# A two-helix minibinder against a DUF4412 protein

The target was a DUF4412 domain-containing protein from Planctomycetota, possibly a single domain of it.

Target sequence: MARRTLWSTFAHLTLSACLAFVAAAWAGAQEVKDVDGRPVPTNRPLSKDPPGMKRLMKGYNVWIDPKYKRIVVDGTVCLREGPLEMLACPRGTKEHESIIAADTQAYAVHAGLLAIGAKSGRPVQYQPEYKVATGDKIDIELIWTDEEGTEHRHKAQDWVRNVETAKALDHDWVFAGSGFWTDEVTGEKSYLAESGDFICVSNFPTAMLDLPIESSQANEALLYECFTERIPPVGTRVRMVLTPQEEGKE

Its site combined a largely hydrophobic helix with neighboring strands and lysine-bearing loops. A 68-residue minibinder lay against it with two helices.

Starting binder: MSEAEREREERLRELREIFGLYYDSARAAIRRDGREEGDEEAAEEEEEELEALFEELEAIAEALIEAE

Here is the predicted structure of the unmutated complex.
């Protein structure tokens, strides 16, 4: 009793001052910005490998589950309000347009989807004529634990609200497959979704996953917004489970 | 060439492109971390594990494309 009283009080004051100083320095040192100079959430704790899954990329929270034909990605809620271009972007790219900052690079997820049998289609086309995005339908489930320790599981559409109807998104994502370009001088290839167009709710010719409907990317015509009431607080860790639908197996 | 053969060739091209980019990016990250942390022996071991993973995943995807 006496040992805890004096030592604990002194240690708490000294430790608290050190922790406050370290926390302030740590917060400043960990600031990362996107291409537009906006702050990016940088907390990316390395998750444990889920049972039976293989991590696709060192230092990233992305896995393949070949037994159940799933791709799993952990991320962080970075936006709860306002108009959307994305459900999810790769961390460090388009957090201000996306609900989830995903702890992966887009190449890893595209490769994983191919390895579990998903077929890519074609991104939205505007020229010479308009064509919607196509590809295998991909189910996306979101899993998170609230502050009370309760696990939640919902389809990703539940977090996306149609601005006109006020109802959740009622379309499936398709594996549009984004695109590539090659630097003609160096021969270096780039996968276009890496810029942020990872899992989109507005149409992009560069999208890895897109909606198979017309959904303008123009700010004044955005069709979808955050379903704020359903999205947990910014900073919540979320697991995304991507599963190809088997409908195209005929 | 038939439409089915053309589609299969397009899917194989996609596979090679995306796996190439993925492999190169993942290997570069391992090598960079090995240089910055001064542990190039661990990086070599991680590269071997990466190569084994990529060979497995690419072979699975190729087999699926050919079965269709």
């Amino acid at each position: 009793m006496a040992r805890r009283t004096l030592w604990s009080t002194f240690a708490h004051l000294t430790l608290s001052a050190c922790l406050a100083f370290v926390a302030a320095a740590w917060a400043g040192a960990q600031e990362v910005k996107d291409v537009d100079g906006r702050p990016v959430p940088t907390n990316r704790p390395l998750s444990k490998d889920p049972p039976g899954m293989k991590r696709l990329m060192k230092g990233y929270n992305v896995w393949i589950d070949p037994k159940y034909k799933r791709i799993v990605v952990d991320g962080t809620v970075c936006l709860r309000e306002g108009p959307l271009e994305m459900l999810a972007c790769p961390r460090g790219t388009k957090e201000h347009e996306s609900i989830i900052a995903a702890d992966t690079q887009a190449y890893a997820v595209h490769a994983g989807l191919l390895a579990i049998g998903a077929k890519s289609g074609r991104p939205v086309q505007y020229q010479p004529e308009y064509k919607v995005a196509t590809g295998d339908k991909i189910d996306i489930e979101l899993i998170w634990t609230d502050e009370e320790g309760t696990e939640h599981r919902h389809k990703a559409q539940d977090w996306v609200r149609n601005v006109e109807t006020a109802k959740a998104l009622d379309h499936d994502w398709v594996f549009a497959g984004s695109g590539f370009w090659t630097d003609e001088v160096t021969g270096e290839k780039s996968y276009l979704a890496e810029s942020g167009d990872f899992i989109c709710v507005s149409n992009f010719p560069t999208a890895m996953l897109d909606l198979p409907i017309e959904s303008s990317q123009a700010n004044e015509a955005l069709l979808y917004e955050c379903f704020t009431e359903r999205i947990p607080p910014v900073g919540t860790r979320v697991r995304m489970v991507l599963t190809p639908q088997e409908e195209g197996k005929e | 060439m038939s439409e089915a053969e053309r589609e299969r060739e397009e899917r194989l091209r996609e596979l090679r492109e995306i796996f190439g980019l993925y492999y190169d990016s993942a290997r570069a990250a391992i090598r960079r971390d090995g240089r910055e942390e001064g542990d190039e022996e661990a990086a070599e071991e991680e590269e071997e594990e990466l190569e084994a993973l990529f060979e497995e995943l690419e072979a699975i995807a190729e087999a699926l494309i050919e079965a269709e």

All structures and changes in binding described here were predicted by computation, not measured. Each step mutated the best design so far, called the parent sequence. Mutated residues belong to the binder, and the partners they touch belong to the target.

## The target's Phe180 patch and Ile64 surface

The first step put phenylalanine in place of Leu21 and tryptophan in place of Glu56. Leu21 had rested on Phe180, Lys189, Ser190 and Tyr191, while Glu56 had formed a salt bridge with Lys54. The prediction was a far better binder, which became the parent sequence.

Phe21 kept the leucine's partners and added Tyr107. Trp56 gave up the salt bridge to lie against Lys54, Ile64 and Pro66. Both rings probably buried more nonpolar surface, though their contributions could not be separated.

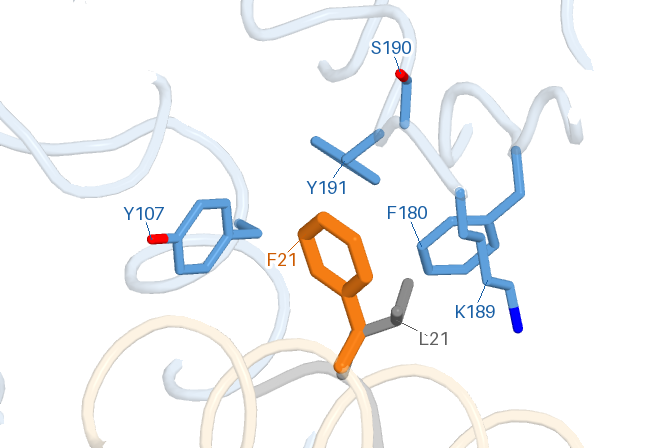
Phenylalanine (orange) in place of Leu21 (gray), with target residues Tyr107, Phe180, Lys189, Ser190 and Tyr191 in blue. In every panel, a dashed line is a polar contact in that particular model; some don't hold up in repeat predictions, and the text doesn't count them.

Next came asparagine in place of Leu57 and glycine in place of Ala61, both on the second helix. Leu57 had touched the target's Leu56 and Ile64, and Ala61 had touched Ala115. Engineered into the parent sequence, these mutations greatly loosened predicted binding and were dropped.

The binder took a different pose, with Asn57 against Trp7 and Gly61 lacking a steady partner. Lost hydrophobic contact or a glycine-weakened helix could each have been responsible.

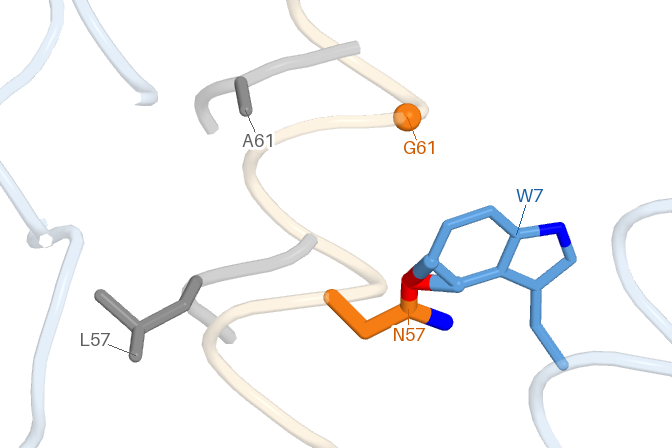
Asparagine and glycine in place of Leu57 and Ala61, with target Trp7 and the old binder overlaid on the new pose.

## Along the target's Ala115 to Ser120 stretch

Glu10, on the first helix, had no lasting target contact. Arginine in place of Glu10 produced computed binding roughly equivalent to that of the parent sequence, which was retained. Arg10 hydrogen-bonded to Ser120, including its backbone, but such bonds at an interface's edge may only replace bonds to water.

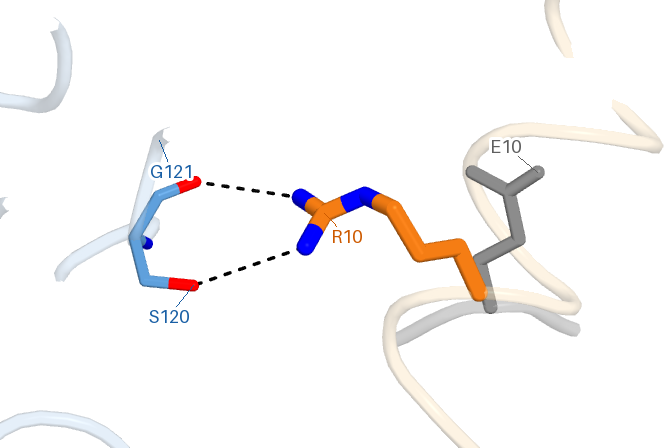
Arginine in place of Glu10, beside target Ser120 and Gly121.

The following step put methionine in place of Leu57 and histidine in place of Ala61, altering the contacts with the target's Leu56, Ile64 and Ala115. This mutant was expected to bind far less avidly than the parent sequence and was discarded.

The pose changed, and neither new residue held on to the target. Histidine may have been too bulky opposite Ala115, although methionine could also have contributed.

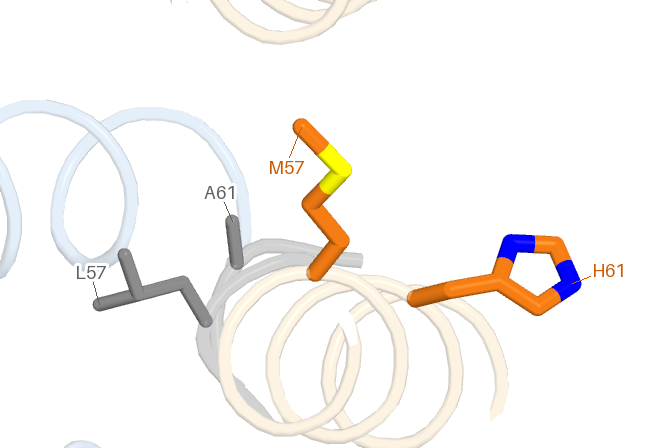
Methionine and histidine in place of Leu57 and Ala61, with the old binder overlaid on the new pose and no target residue near enough to draw.

The binder's Leu64 had leaned on Ile116. With tyrosine in place of Leu64, predicted affinity was neither appreciably gained nor lost, so leucine stayed. Tyr64 reached Lys69, Ala115 and Gly117 as well as Ile116, while the binder's Ile18 lost Leu114. The wider footprint apparently brought no net benefit.

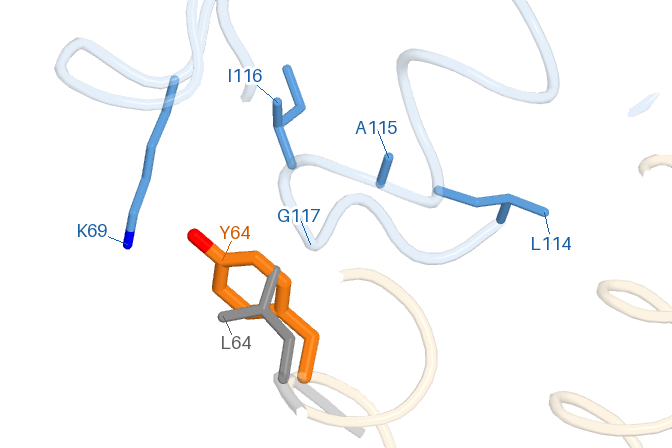
Tyrosine in place of Leu64, among target Lys69, Ala115, Ile116 and Gly117.

## Facing the target's Tyr107, Ala111 and Lys189

Asparagine in place of Phe21 replaced the ring that lay against Tyr107, Phe180, Lys189, Ser190 and Tyr191. The modelled result was a far worse binder, and it was set aside. No reliable pose emerged, plausibly because a short polar amide could not cover this aromatic patch.

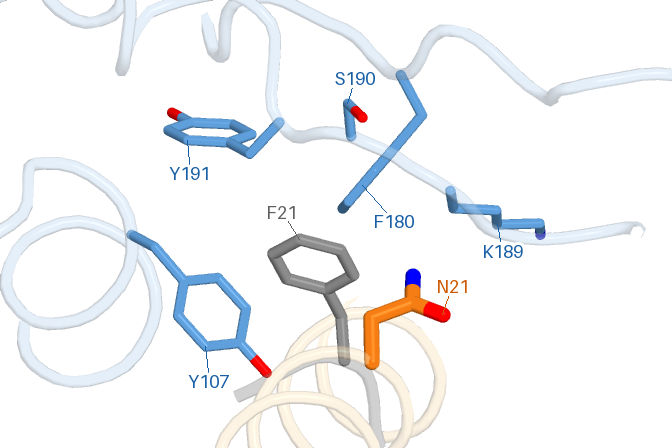
Asparagine in place of Phe21, with target Tyr107, Phe180 and Tyr191.

The next step combined leucine in place of Ile18 with methionine in place of Phe21. Ile18 had touched His110, Ala111, Leu114, Phe180 and Tyr191, adjoining the patch under Phe21. Together, the mutations roughly preserved predicted binding, and the parent sequence stood.

In a different pose, Leu18 touched only Leu114 and Met21 only Phe180. Both remained sizeable and hydrophobic, which may have helped, but these sparse contacts did not explain the outcome.

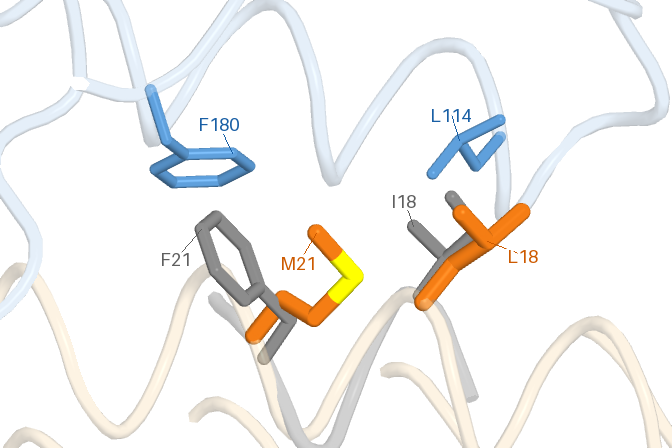
Leucine and methionine in place of Ile18 and Phe21, with target Leu114 and Phe180 and the old binder overlaid on the new pose.

Threonine in place of Phe21, again replacing the ring on the aromatic patch, produced far looser computed binding than the parent sequence and was not kept. Thr21 reached only Tyr107 and Phe180. The binder's Ile18 traded Ala111 and Leu114 for Tyr107, and its Ser25 hydrogen-bonded to Tyr107. Like asparagine, threonine was probably too small and polar here.

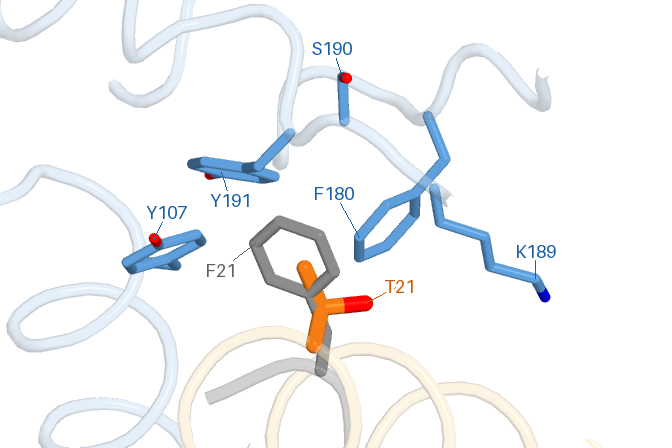
Threonine in place of Phe21, facing target Tyr107, Phe180 and Tyr191.

Tryptophan in place of Phe19 was paired with valine in place of Ala61. The old residues had touched Ala111 and Ala115, respectively. The mutant was predicted to bind much less avidly than the parent sequence and went no further.

Both new residues kept those partners, but the binder's Glu68 lost its salt bridge to Lys119, and Glu17 no longer packed against Lys189. Extra bulk opposite either alanine may have disturbed the fit.

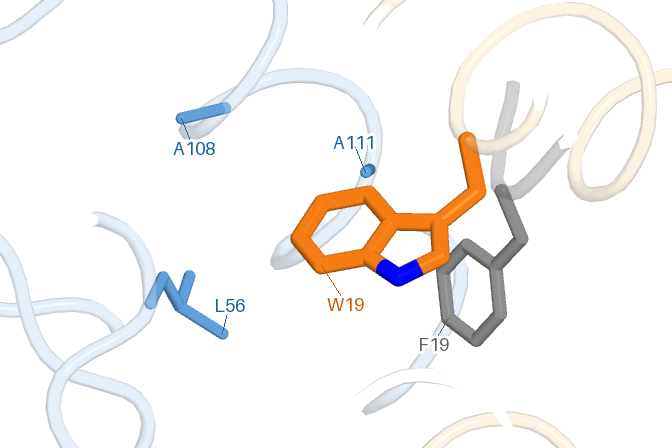
Tryptophan in place of Phe19, near target Leu56, Ala108 and Ala111, with the old binder overlaid on the new pose.

Glu17 had lain against Phe180 and Lys189, forming a salt bridge with the lysine. With tryptophan in place of Glu17, modelled affinity neither rose nor fell much, and the mutation was left behind.

Trp17 covered Phe180, Lys189, Ser190 and Tyr191, but the binder's Phe21 lost Phe180, and its Ile18 exchanged Leu114 for Tyr107. The new ring may partly have competed for surface already occupied.

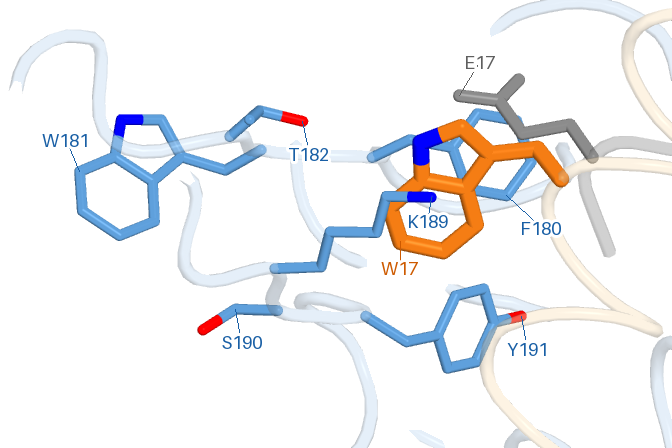
Tryptophan in place of Glu17, beside target Phe180, Lys189, Ser190 and Tyr191.

Asparagine in place of Glu17 put a neutral amide where the same salt bridge had been. The prediction was essentially no change in binding, and glutamate remained. Asn17 only grazed Phe180 and Lys189. Together with the tryptophan result, this suggested that the bridge contributed little.

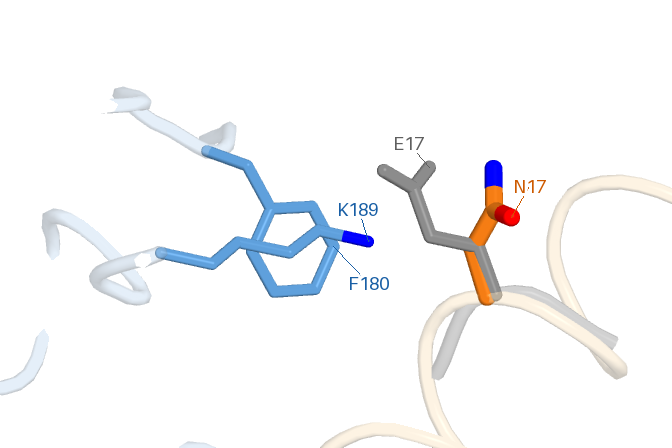
Asparagine in place of Glu17, near target Phe180 and Lys189.

Isoleucine in place of Phe19 then accompanied glutamate in place of Phe21, replacing the rings on Ala111 and the Phe180 patch. In the parent sequence, these mutations sharply loosened predicted binding and were rejected. The binder had no dependable pose. A charge at position 21 was a likely cause, given the other polar variants there, but isoleucine's share remained unknown.

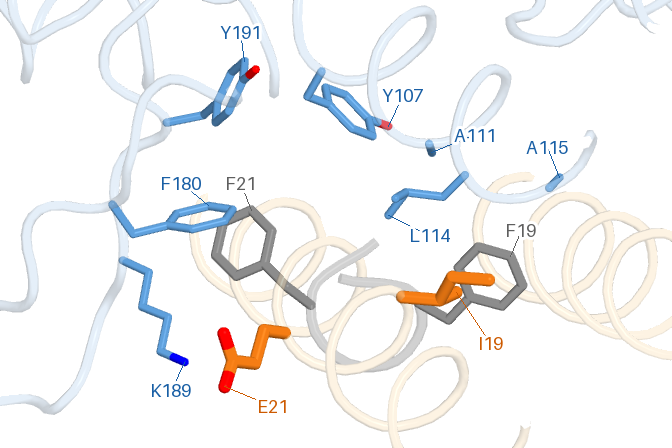
Isoleucine and glutamate in place of Phe19 and Phe21, with target Tyr107, Ala111, Phe180 and Tyr191.

## Between the target's Leu56 loop and its helix

Tyr22 had packed against the target's Leu56, Tyr107, Ala108 and Ala111, and hydrogen-bonded to the Leu56 backbone. Phenylalanine in place of Tyr22 produced tighter predicted binding, and this design became the parent sequence.

Phe22 lost the hydrogen bond but kept the packing and added Met57, while the binder's Glu7 gained a salt bridge to Lys119. In this largely nonpolar pocket, burying the hydroxyl may have cost more than its bond returned.

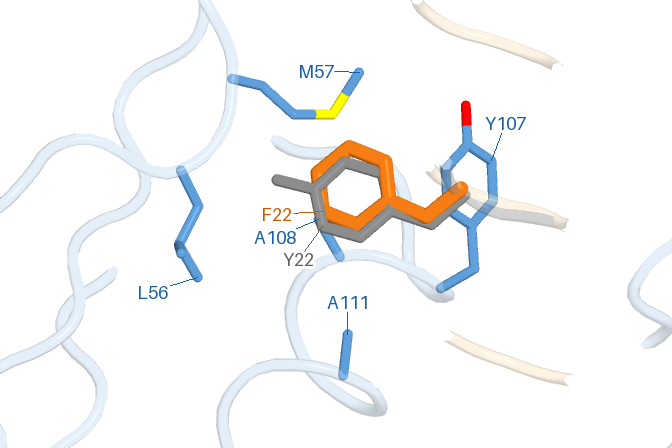
Phenylalanine in place of Tyr22, among target Leu56, Met57, Tyr107, Ala108 and Ala111.

Valine in place of Ile18 came with tyrosine in place of Phe54. Ile18 had spanned His110, Ala111, Leu114, Phe180 and Tyr191, whereas Phe54 had no steady target partner. The mutant was expected to bind less avidly than the parent sequence and was not adopted.

Val18 no longer reached Tyr191, and Tyr54 stayed off the target. The shorter side chain may have left a gap, though an effect of Tyr54 on the binder's own fold could not be excluded.

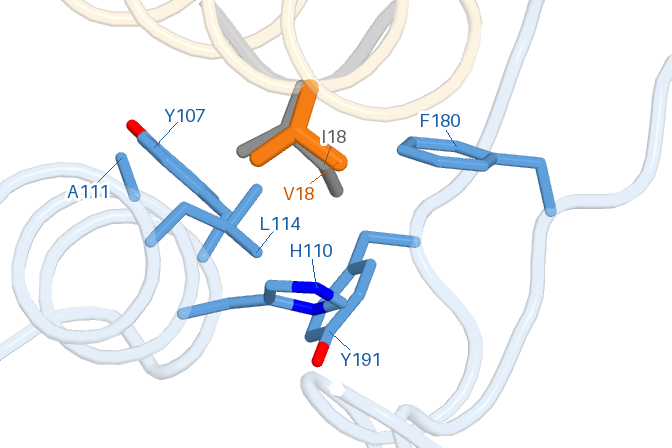
Valine in place of Ile18, with target His110, Ala111, Leu114, Phe180 and Tyr191.

Tryptophan in place of Ser25 was combined with glutamine in place of Glu46. Ser25 had just brushed Tyr107, and Glu46 had formed a salt bridge with Lys58. As a result of the pair, predicted affinity fell, and the parent sequence was kept.

Trp25 met Tyr107, Lys189 and Glu194 and hydrogen-bonded to the Lys189 backbone, while Gln46 lost hold of Lys58. The pose shifted, separating the binder's Glu14 from His110 and Leu114 and breaking the bridge from its Glu7 to Lys119. Either the added bulk or the missing charge could have been responsible.

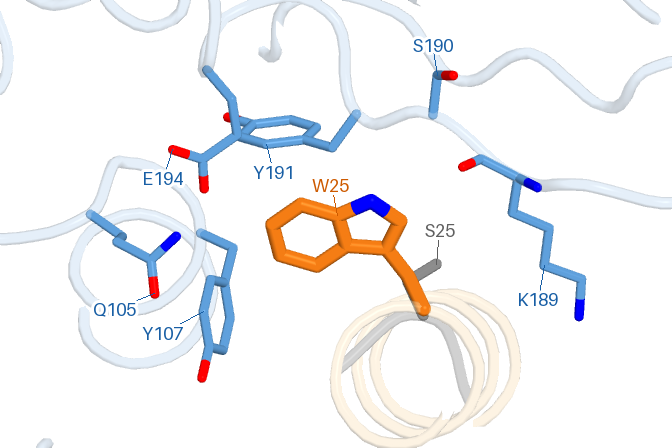
Tryptophan in place of Ser25, near target Tyr107, Lys189 and Glu194, with the old binder overlaid on the new pose.

## What the predictions favor

The best design carried phenylalanine in place of both Leu21 and Tyr22, and tryptophan in place of Glu56. It was predicted to bind far better than the starting design, with a confidently modelled interface.

Final binder: MSEAEREREERLRELREIFGFFYDSARAAIRRDGREEGDEEAAEEEEEELEALFEWLEAIAEALIEAE

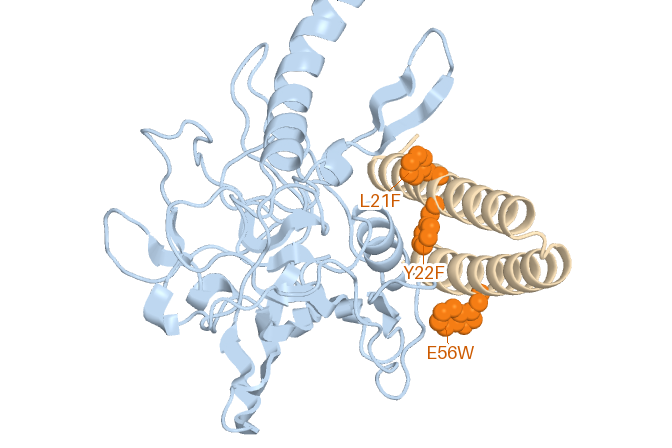
The final complex, with the target pale blue, the binder pale orange and side chains that differ from the start as orange spheres.

The predictions favored a hydrophobic core on the first helix. Binder position 21 needed a sizeable nonpolar side chain against the target's Tyr107, Phe180 and Tyr191, and position 22 preferred phenylalanine to tyrosine. Ile18 linked the target's helix to that aromatic patch, and Phe19 covered Ala111. On the second helix, the favored design set Trp56 and Leu57 against the target's Ile64 surface and a small Ala61 opposite Ala115, although these positions were tested only in pairs.

Around this core, binder glutamates faced the target's Lys58, Lys119 and Lys189. Positions 10, 17 and 64 tolerated change without predicted gain. The predictions argued most clearly against small polar residues at 21 and, less conclusively, against charge there, shortening Ile18, adding bulk at 19 or 25, neutralizing Glu46, or replacing Leu57 and Ala61.